The target is an 8-oxo-dGTP diphosphatase from Oscillospiraceae, with the sequence: MRLFPFPGPKVRPALTFAFARPIIFPDSRGLARKRESGAVRLTRVAAAVIRNENGNILICRRGAGGSCAFLWEFPGGKLEPGETPEECAARECEEELNVGIAVGPLFWETRYSYPEREVALSFFHASIVRGAPEKRVHRELKWVAPPELRQYEFCPADGPMVRKLAEGETEWTIS

The starting design is a minibinder of 76 residues, with the sequence: MAETKEERKKRLKRRAHRFFERVMERVARRMRRLRKRIQAGGDDARRARRRYQRLAKRYFRLSRLRQAAFAAIDAL

Computed backbone of the complex, before any changes:
Amino acid sequence: MRLFPFPGPKVRPALTFAFARPIIFPDSRGLARKRESGAVRLTRVAAAVIRNENGNILICRRGAGGSCAFLWEFPGGKLEPGETPEECAARECEEELNVGIAVGPLFWETRYSYPEREVALSFFHASIVRGAPEKRVHRELKWVAPPELRQYEFCPADGPMVRKLAEGETEWTIS
Amino acid sequence: MAETKEERKKRLKRRAHRFFERVMERVARRMRRLRKRIQAGGDDARRARRRYQRLAKRYFRLSRLRQAAFAAIDAL
């Protein structure tokens, strides 16, 4: 069993260097511009990569609005003040899907730059411990086998992580 | 009336689900507490980080065992 750290390729244009570092404990000093003079807001987001007992992954289709309208994503959202990323992922799953999750290990962490903000994303492996997913805010929910993830269009910030999921556990994202 | 193969599989799956729910939730709660300590920093951060990594390995082992258990039940 080989979990982490996972190395990943470095990708630009709008992507950050999320894949070159240990996934568990990010260093927010990597891009100092985030803390200077308030020109760029940092938004923290947490999401859950939920697997069921068949190994399929839950993906959710966004509704209208925003730059990723109608694209696929993972359940999650913005952290509230005082909230850990794990607490956020669990709360968002309760709100969006009416499920309780066990939040497992941090799987992927990245920063993504938009023109007026920077987003720090944390993705956790998770499993449902209570309830079954209900479509409360998304247009569509699907359980998808990892290789089939390639058939879906995701928000750009999720692309590198989705590629790793689609390749299976890859021995090396787990080492 | 006798239990069909499919009814037996459903019963076994319910039992497997309850088992894995309990054990994975326990591991997940401990991992969450350790991450809070790691994020807060301090003298214990390196030790907490190592413990977190060991629990992450356990979480994935349990996840794979769950998948194998359900596959075995389906093969009955």

The site is centred on strands of the target that carry Ala102, Gly104, Pro105, Phe124, His125 and Val129. Around them lie the acidic Glu86 on a helix, the aromatic Phe25, and the turn running from Arg51 to Gly55. The binder lays two helices across this surface, making contact from Glu21 to Ile38 on the first and from Arg49 to Phe70 on the second. Every structure and binding outcome described here is computed, and none is measured. Each trial is compared with the baseline, the best design up to that point, which at first is the starting design.

In trial 1, when it comes to Y59M, predicted binding to the target gets much worse. Binder Tyr59, on the second helix, rests against target Gly104 and Pro105, and with methionine in its place the binder cannot be placed reliably on the target. A glycine leaves a strand's backbone open to a flat ring, and proline also pairs well with aromatic groups, so a flexible methionine is probably a poor substitute.

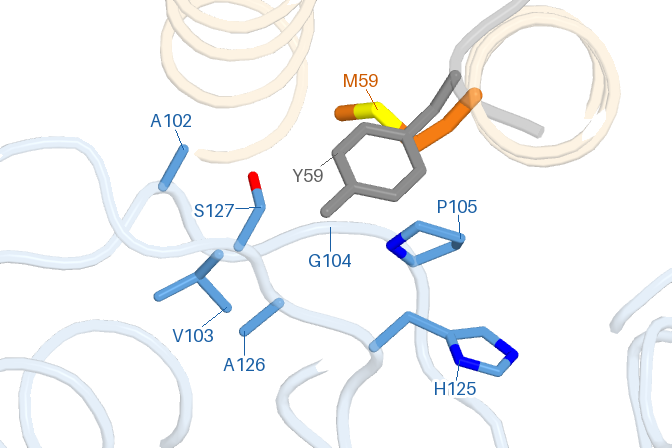
Y59M is shown with target Gly104, Pro105 and His125 to Ser127, with the old side chain in gray, the new one in orange and the target's residues in blue. The close-ups each come from a single predicted structure, whose polar contacts are dashed; the text counts only contacts that most of the models share.

Trial 2 modifies the binder through R35I, and its predicted affinity falls steeply. Arg35, on the binder's first helix, forms a salt bridge with target Glu86 and lies against target Phe124. The isoleucine variant has no dependable binding mode. A short, branched, uncharged side chain cannot pair with a carboxylate, which is a likely reason for the loss.

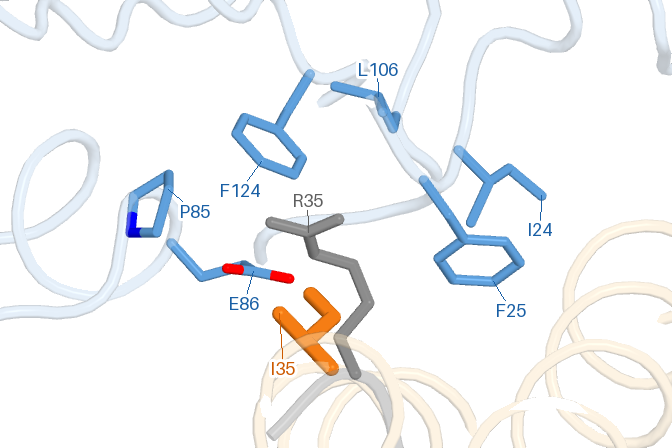
R35I is shown near target Glu86 and Phe124, with the variant laid onto the earlier design's pose.

Assuming the binder acquires R64Y, as in trial 3, the complex is expected to be far less stable. Arg64, on the binder's second helix, has no consistent partner on the target, yet the modelled complex becomes uncertain when tyrosine replaces it. The contacts do not explain this result.

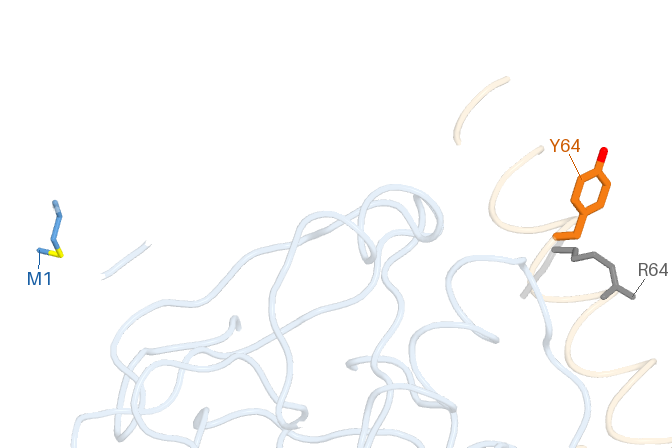
R64Y is shown with target Met1.

On the matter of Q39A, in trial 4, predicted binding suffers badly. Gln39, on the binder's first helix, only grazes target Phe25 and Pro26, and the alanine variant finds no convincing position on the target. So light a contact does not readily account for so large a loss.

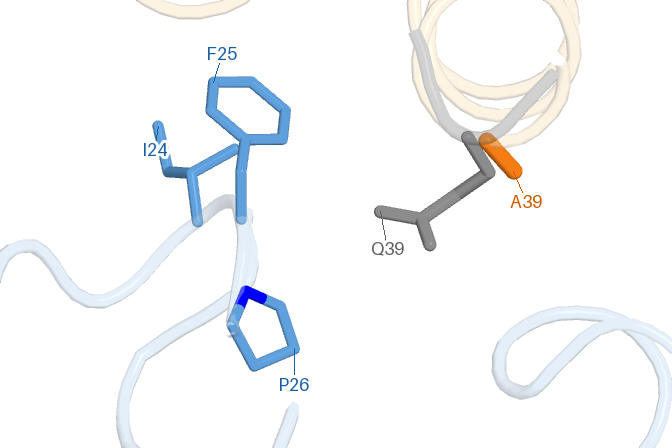
Q39A is shown near target Ile24, Phe25 and Pro26, with the variant overlaid on the earlier design's pose.

The prediction for A28F, in trial 5, is that binding is sharply down. Ala28, on the binder's first helix, sits against target Ala102, whereas the phenylalanine variant yields no well-defined complex. Facing methyl groups let a helix approach a strand closely, and there is probably no room between them for a ring.

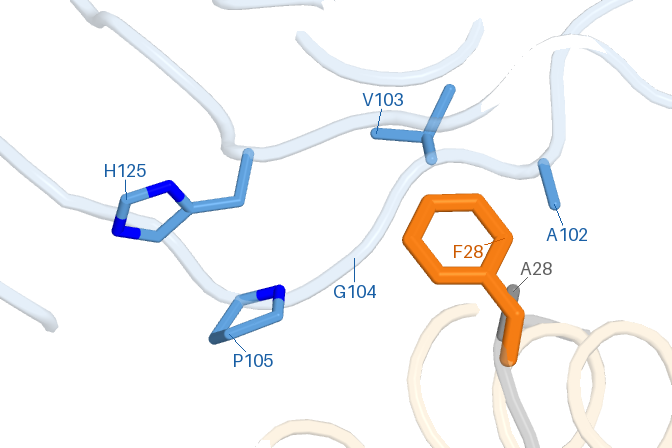
A28F is shown with target Ala102 to Pro105 and His125, with the variant laid onto the earlier design's pose.

In trial 6, the R61N variant is set against the baseline, and its computed binding is far inferior. Binder Arg61, on the second helix, makes no lasting contact with the target, so the contacts give no reason why the variant lacks a reliable pose. Asparagine is a poorer helix former than arginine and might unsettle the segment carrying binder Tyr59 and Phe60, but this is conjecture.

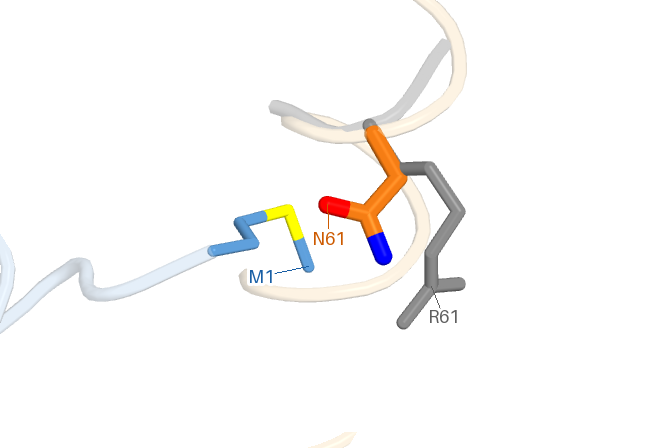
R61N is shown with target Met1, with the variant overlaid on the earlier design's pose.

When it comes to Y52F, in trial 7, modelled binding gets much worse. Tyr52, on the binder's second helix, leans on target Phe25 and forms a hydrogen bond to the backbone of target Leu106. Phenylalanine keeps the ring and lacks only the hydroxyl, yet the binder's placement becomes uncertain. This suggests that the backbone hydrogen bond helps to fix the helix in position in a way that ring packing alone cannot.

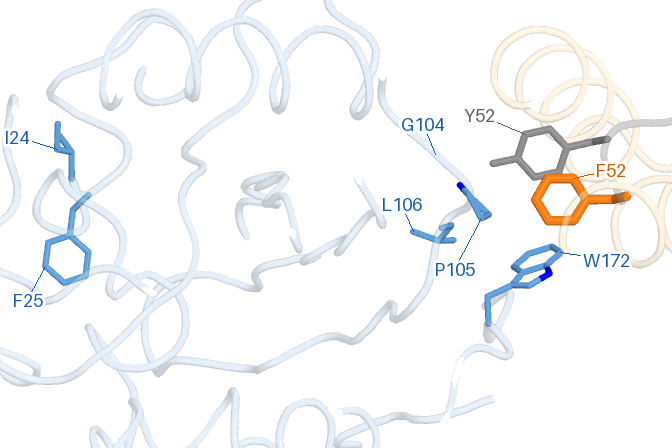
Y52F is shown with target Phe25, Pro105, Leu106 and Trp172.

Trial 8 modifies the binder through E21A, and its predicted affinity rises greatly. Binder position 21, on the first helix, touches target Val129 both as glutamate and as alanine. Nearby, binder His17 now reaches Val129 and binder Met24 meets target Ser127, while further along the helix binder Lys36 gives up its salt bridge with target Glu87. A small nonpolar group probably suits the valine better than a carboxylate does, and may let this part of the helix settle closer. E21A is carried forward into the baseline.

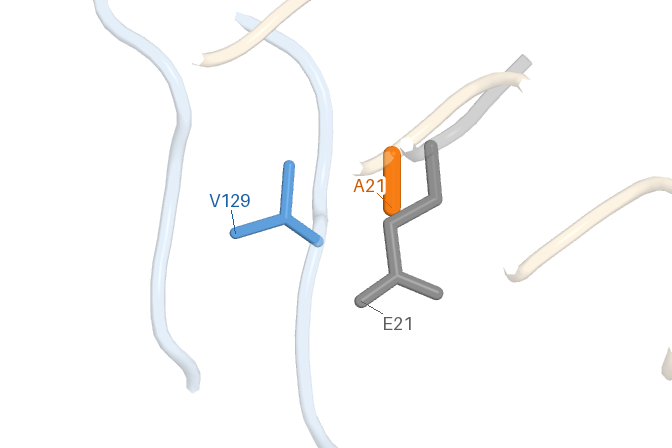
E21A is shown with target Val129.

Assuming the binder also acquires M24F, as in trial 9, the complex is expected to be more stable. Phe24, on the binder's first helix, lies against target Ser127 just as the methionine does, but the binder shifts on the target. Binder Tyr59 gains contact with target His125, and binder Arg66 now lies along target Asn52 and hydrogen-bonds to its backbone, while binder His17 leaves target Val129. The broad, rigid ring may help by seating the second helix better, since that is where the new contacts appear. The baseline becomes E21A/M24F.

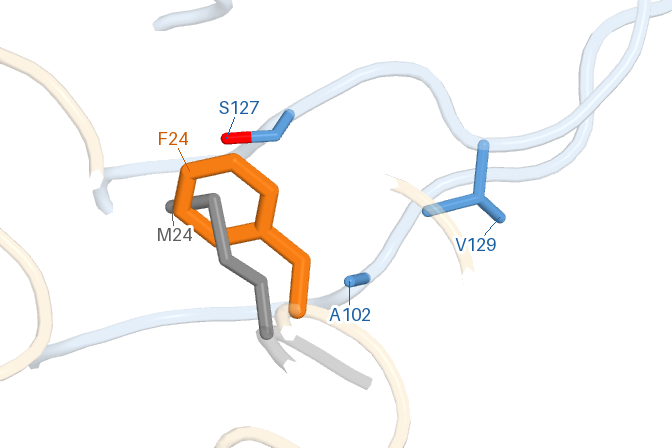
M24F is shown with target Ala102, Ser127 and Val129.

On the matter of F60L, in trial 10, predicted binding is essentially unaffected. In the baseline, Phe60 on the binder's second helix touches target His125 and Thr170, and leucine does the same. Binder Gln67 trades its contact with target Gly55 for a hydrogen bond to the backbone of target Asn54. Binder Tyr59 loses its contact with His125 and its hydrogen bond to the backbone of target Ala126. An aromatic ring seems unnecessary at position 60, but the substitution brings no gain and is not kept.

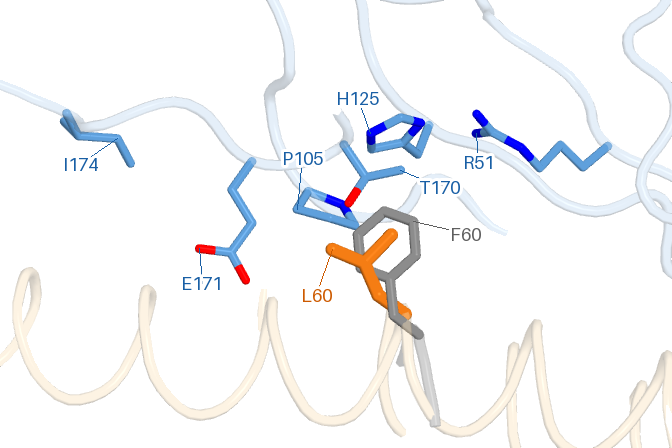
F60L is shown with target Pro105, His125 and Thr170.

The prediction for R66V, in trial 11, is that binding is down by a wide margin. Arg66, on the binder's second helix, hydrogen-bonds to the backbone of target Arg51 and Asn52 and lies along Asn52 and Glu53. Valine keeps no regular contact with the target, the binder moves, and binder Tyr59 loses its hydrogen bond to the backbone of target Ala126. Arginine's reach and hydrogen-bond donors probably tether this end of the helix, and valine offers neither.

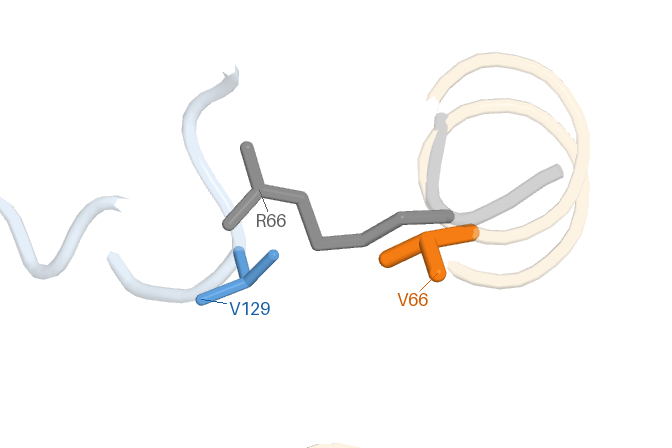
R66V is shown with target Val129, with the old binder laid onto the new pose.

In trial 12, the F60Y variant is set against the baseline, and its computed binding is practically indistinguishable. Binder Tyr60 stays on target His125, exchanges target Thr170 for Pro105, Glu171 and Trp172, and hydrogen-bonds to the backbone of Trp172. The binder also shifts, and its Arg35 parts from target Phe124. The gains and losses may cancel, so a better-connected side chain need not make a better design. Phe60 is retained.

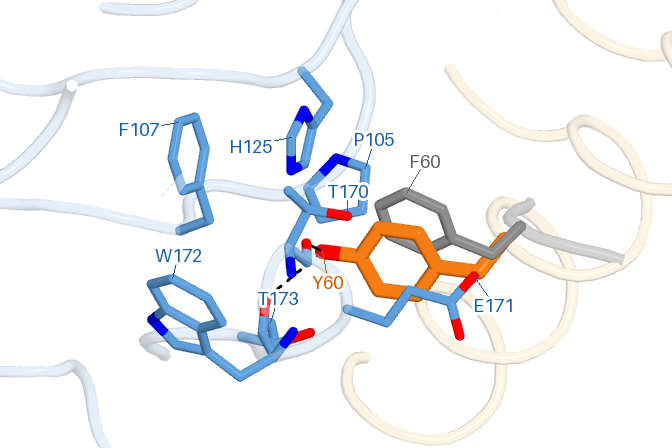
F60Y is shown with target Pro105, His125 and Thr170 to Trp172.

When it comes to E25K, in trial 13, predicted binding gets much worse. Glu25, on the binder's first helix, rests on target Val129 in the baseline, whereas lysine finds no steady partner. The binder is displaced, so that its Ala21, Phe24 and Ala28 leave target Val129, Ser127 and Ala102, respectively. New contacts from binder Phe24, Arg32 and Tyr52 to target Ala102, Thr84 and Trp172, respectively, do not compensate. Glu25 has no salt bridge with the target to lose, so the cause is unclear, although reversing its charge may disturb a helix already rich in arginine and lysine.

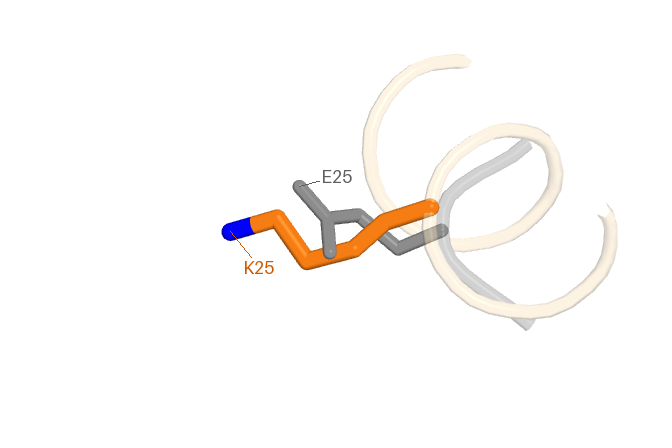
E25K is shown with the old binder laid onto the new pose and no target residue near enough to be drawn.

Trial 14 modifies the binder through R35K, and its predicted affinity falls. Lysine at binder position 35 preserves the salt bridge with target Glu86 but loses the contact with target Phe124. Together with the larger loss for isoleucine, seen on an earlier baseline, this suggests that charge does only part of the job. Arginine's longer side chain and flat guanidinium group can apparently serve the carboxylate and the aromatic ring at once.

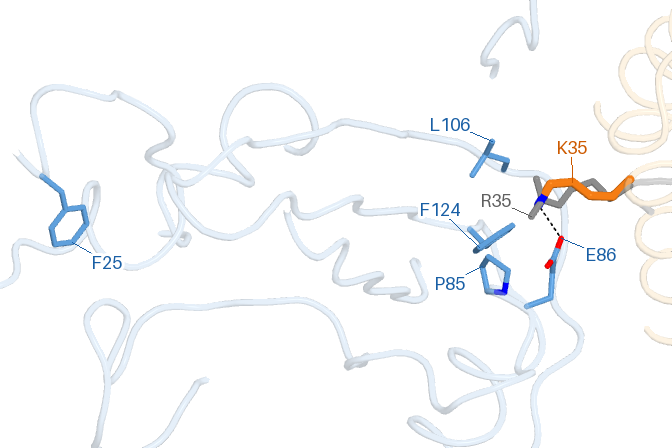
R35K is shown with target Pro85, Glu86, Leu106 and Phe124.

Assuming the binder acquires F24E, as in trial 15, the complex is expected to be less stable. Where binder Phe24 presses against target Ser127, glutamate forms a hydrogen bond to it. The pose changes, binder Tyr59 loses its hydrogen bonds to the side chain and backbone of Ser127, and binder Arg66 loses its bond to the backbone of target Arg51. The glutamate may compete with Tyr59 for the serine. As with M24F, position 24 appears to influence how the second helix sits.

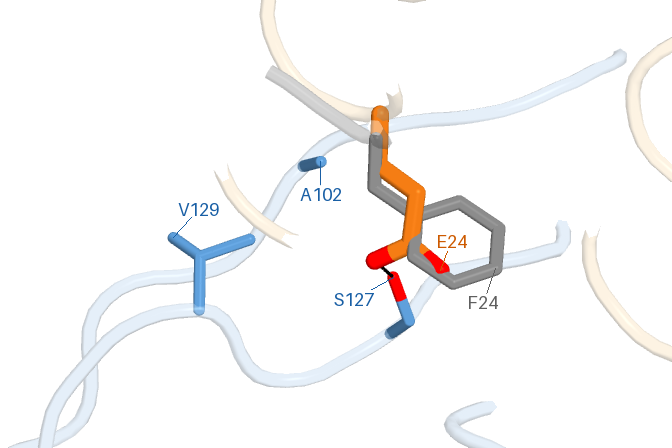
F24E is shown with target Ala102, Ser127 and Val129.

On the matter of Y59N, in trial 16, modelled binding suffers severely. In the baseline, binder Tyr59 covers target Gly104, Pro105, His125 and Ala126, and hydrogen-bonds to the backbone of Ala126 and Ser127 and to the Ser127 side chain. The asparagine variant cannot be positioned with any certainty. Asparagine can form hydrogen bonds but is short, while the methionine of trial 1 is hydrophobic but has no ring or hydroxyl, so the site probably needs tyrosine's combination of shape, reach and polar tip.

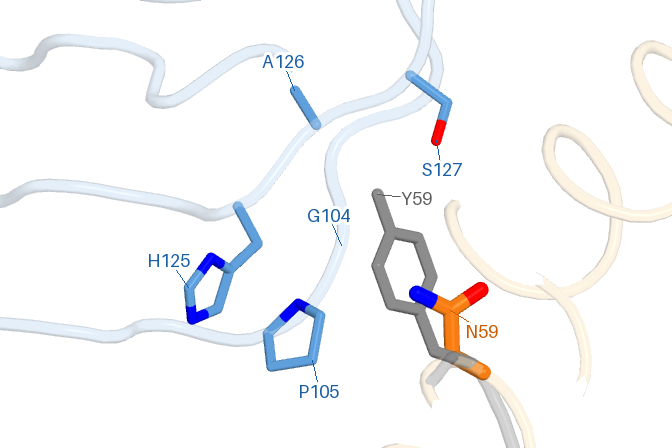
Y59N is shown with target Gly104, Pro105 and His125 to Ser127, with the variant overlaid on the earlier design's pose.

The prediction for F60M, in trial 17, is that binding is about flat. Methionine at binder position 60 keeps the contacts with target His125 and Thr170. As with leucine, binder Gln67 leaves target Gly55 and bonds to the backbone of target Asn54, while binder Tyr59 loses its contact with His125 and its bond to the backbone of target Ala126. The position seems to accept sizeable, mostly nonpolar side chains of varied shape. The baseline is unchanged.

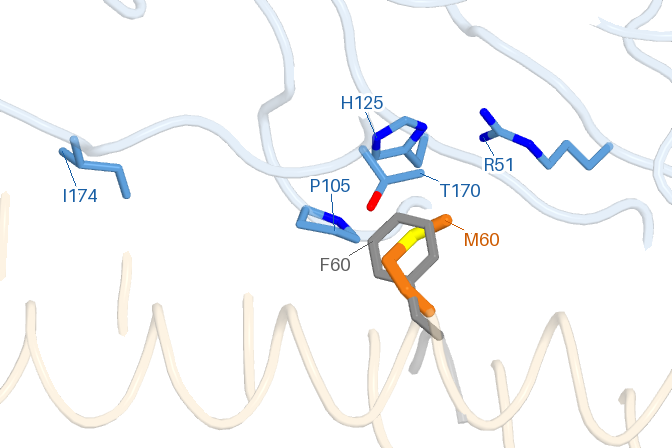
F60M is shown with target Pro105, His125, Thr170 and Ile174.

The best design overall is E21A/M24F, which is predicted to bind far better than the starting design and has a confidently modelled interface. Its sequence is: MAETKEERKKRLKRRAHRFFARVFERVARRMRRLRKRIQAGGDDARRARRRYQRLAKRYFRLSRLRQAAFAAIDAL

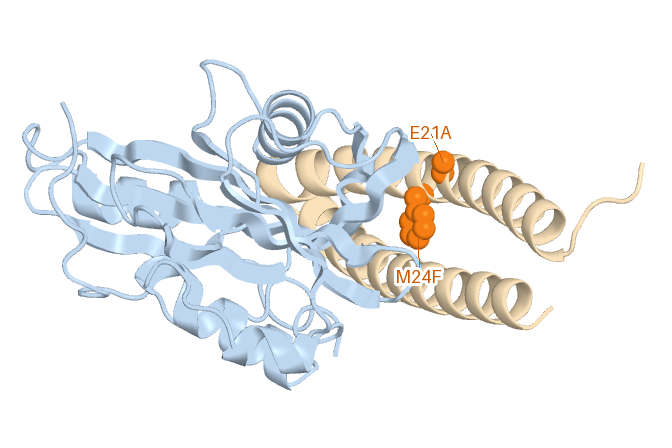
The whole final complex is shown with the target in pale blue, the binder in pale orange and the E21A/M24F side chains as orange spheres.

For this target, the predictions favor a binder that covers the exposed strands closely and hydrogen-bonds to the target's backbone. On the binder's second helix, this means tyrosine at 59 to span target Gly104, Pro105 and His125 to Ser127, tyrosine at 52 to reach the backbone of target Leu106, and arginine at 66 to hold the backbone of target Arg51 and Asn52. On the first helix, they favor arginine at 35 against target Glu86 and Phe124, small alanines at 21 and 28 opposite target Val129 and Ala102, and phenylalanine at 24 over target Ser127. Binder position 60 is tolerant, with phenylalanine, leucine, methionine and tyrosine faring about equally.

The predictions disfavor a bulky ring at binder position 28, glutamate at 21 or 24, lysine in place of Glu25, and substitutions that take away the hydroxyl or guanidinium groups of the anchoring residues. They also favor keeping binder Gln39, Arg61 and Arg64, where the substitutions tried on the starting design are costly even though these residues have little or no contact with the target.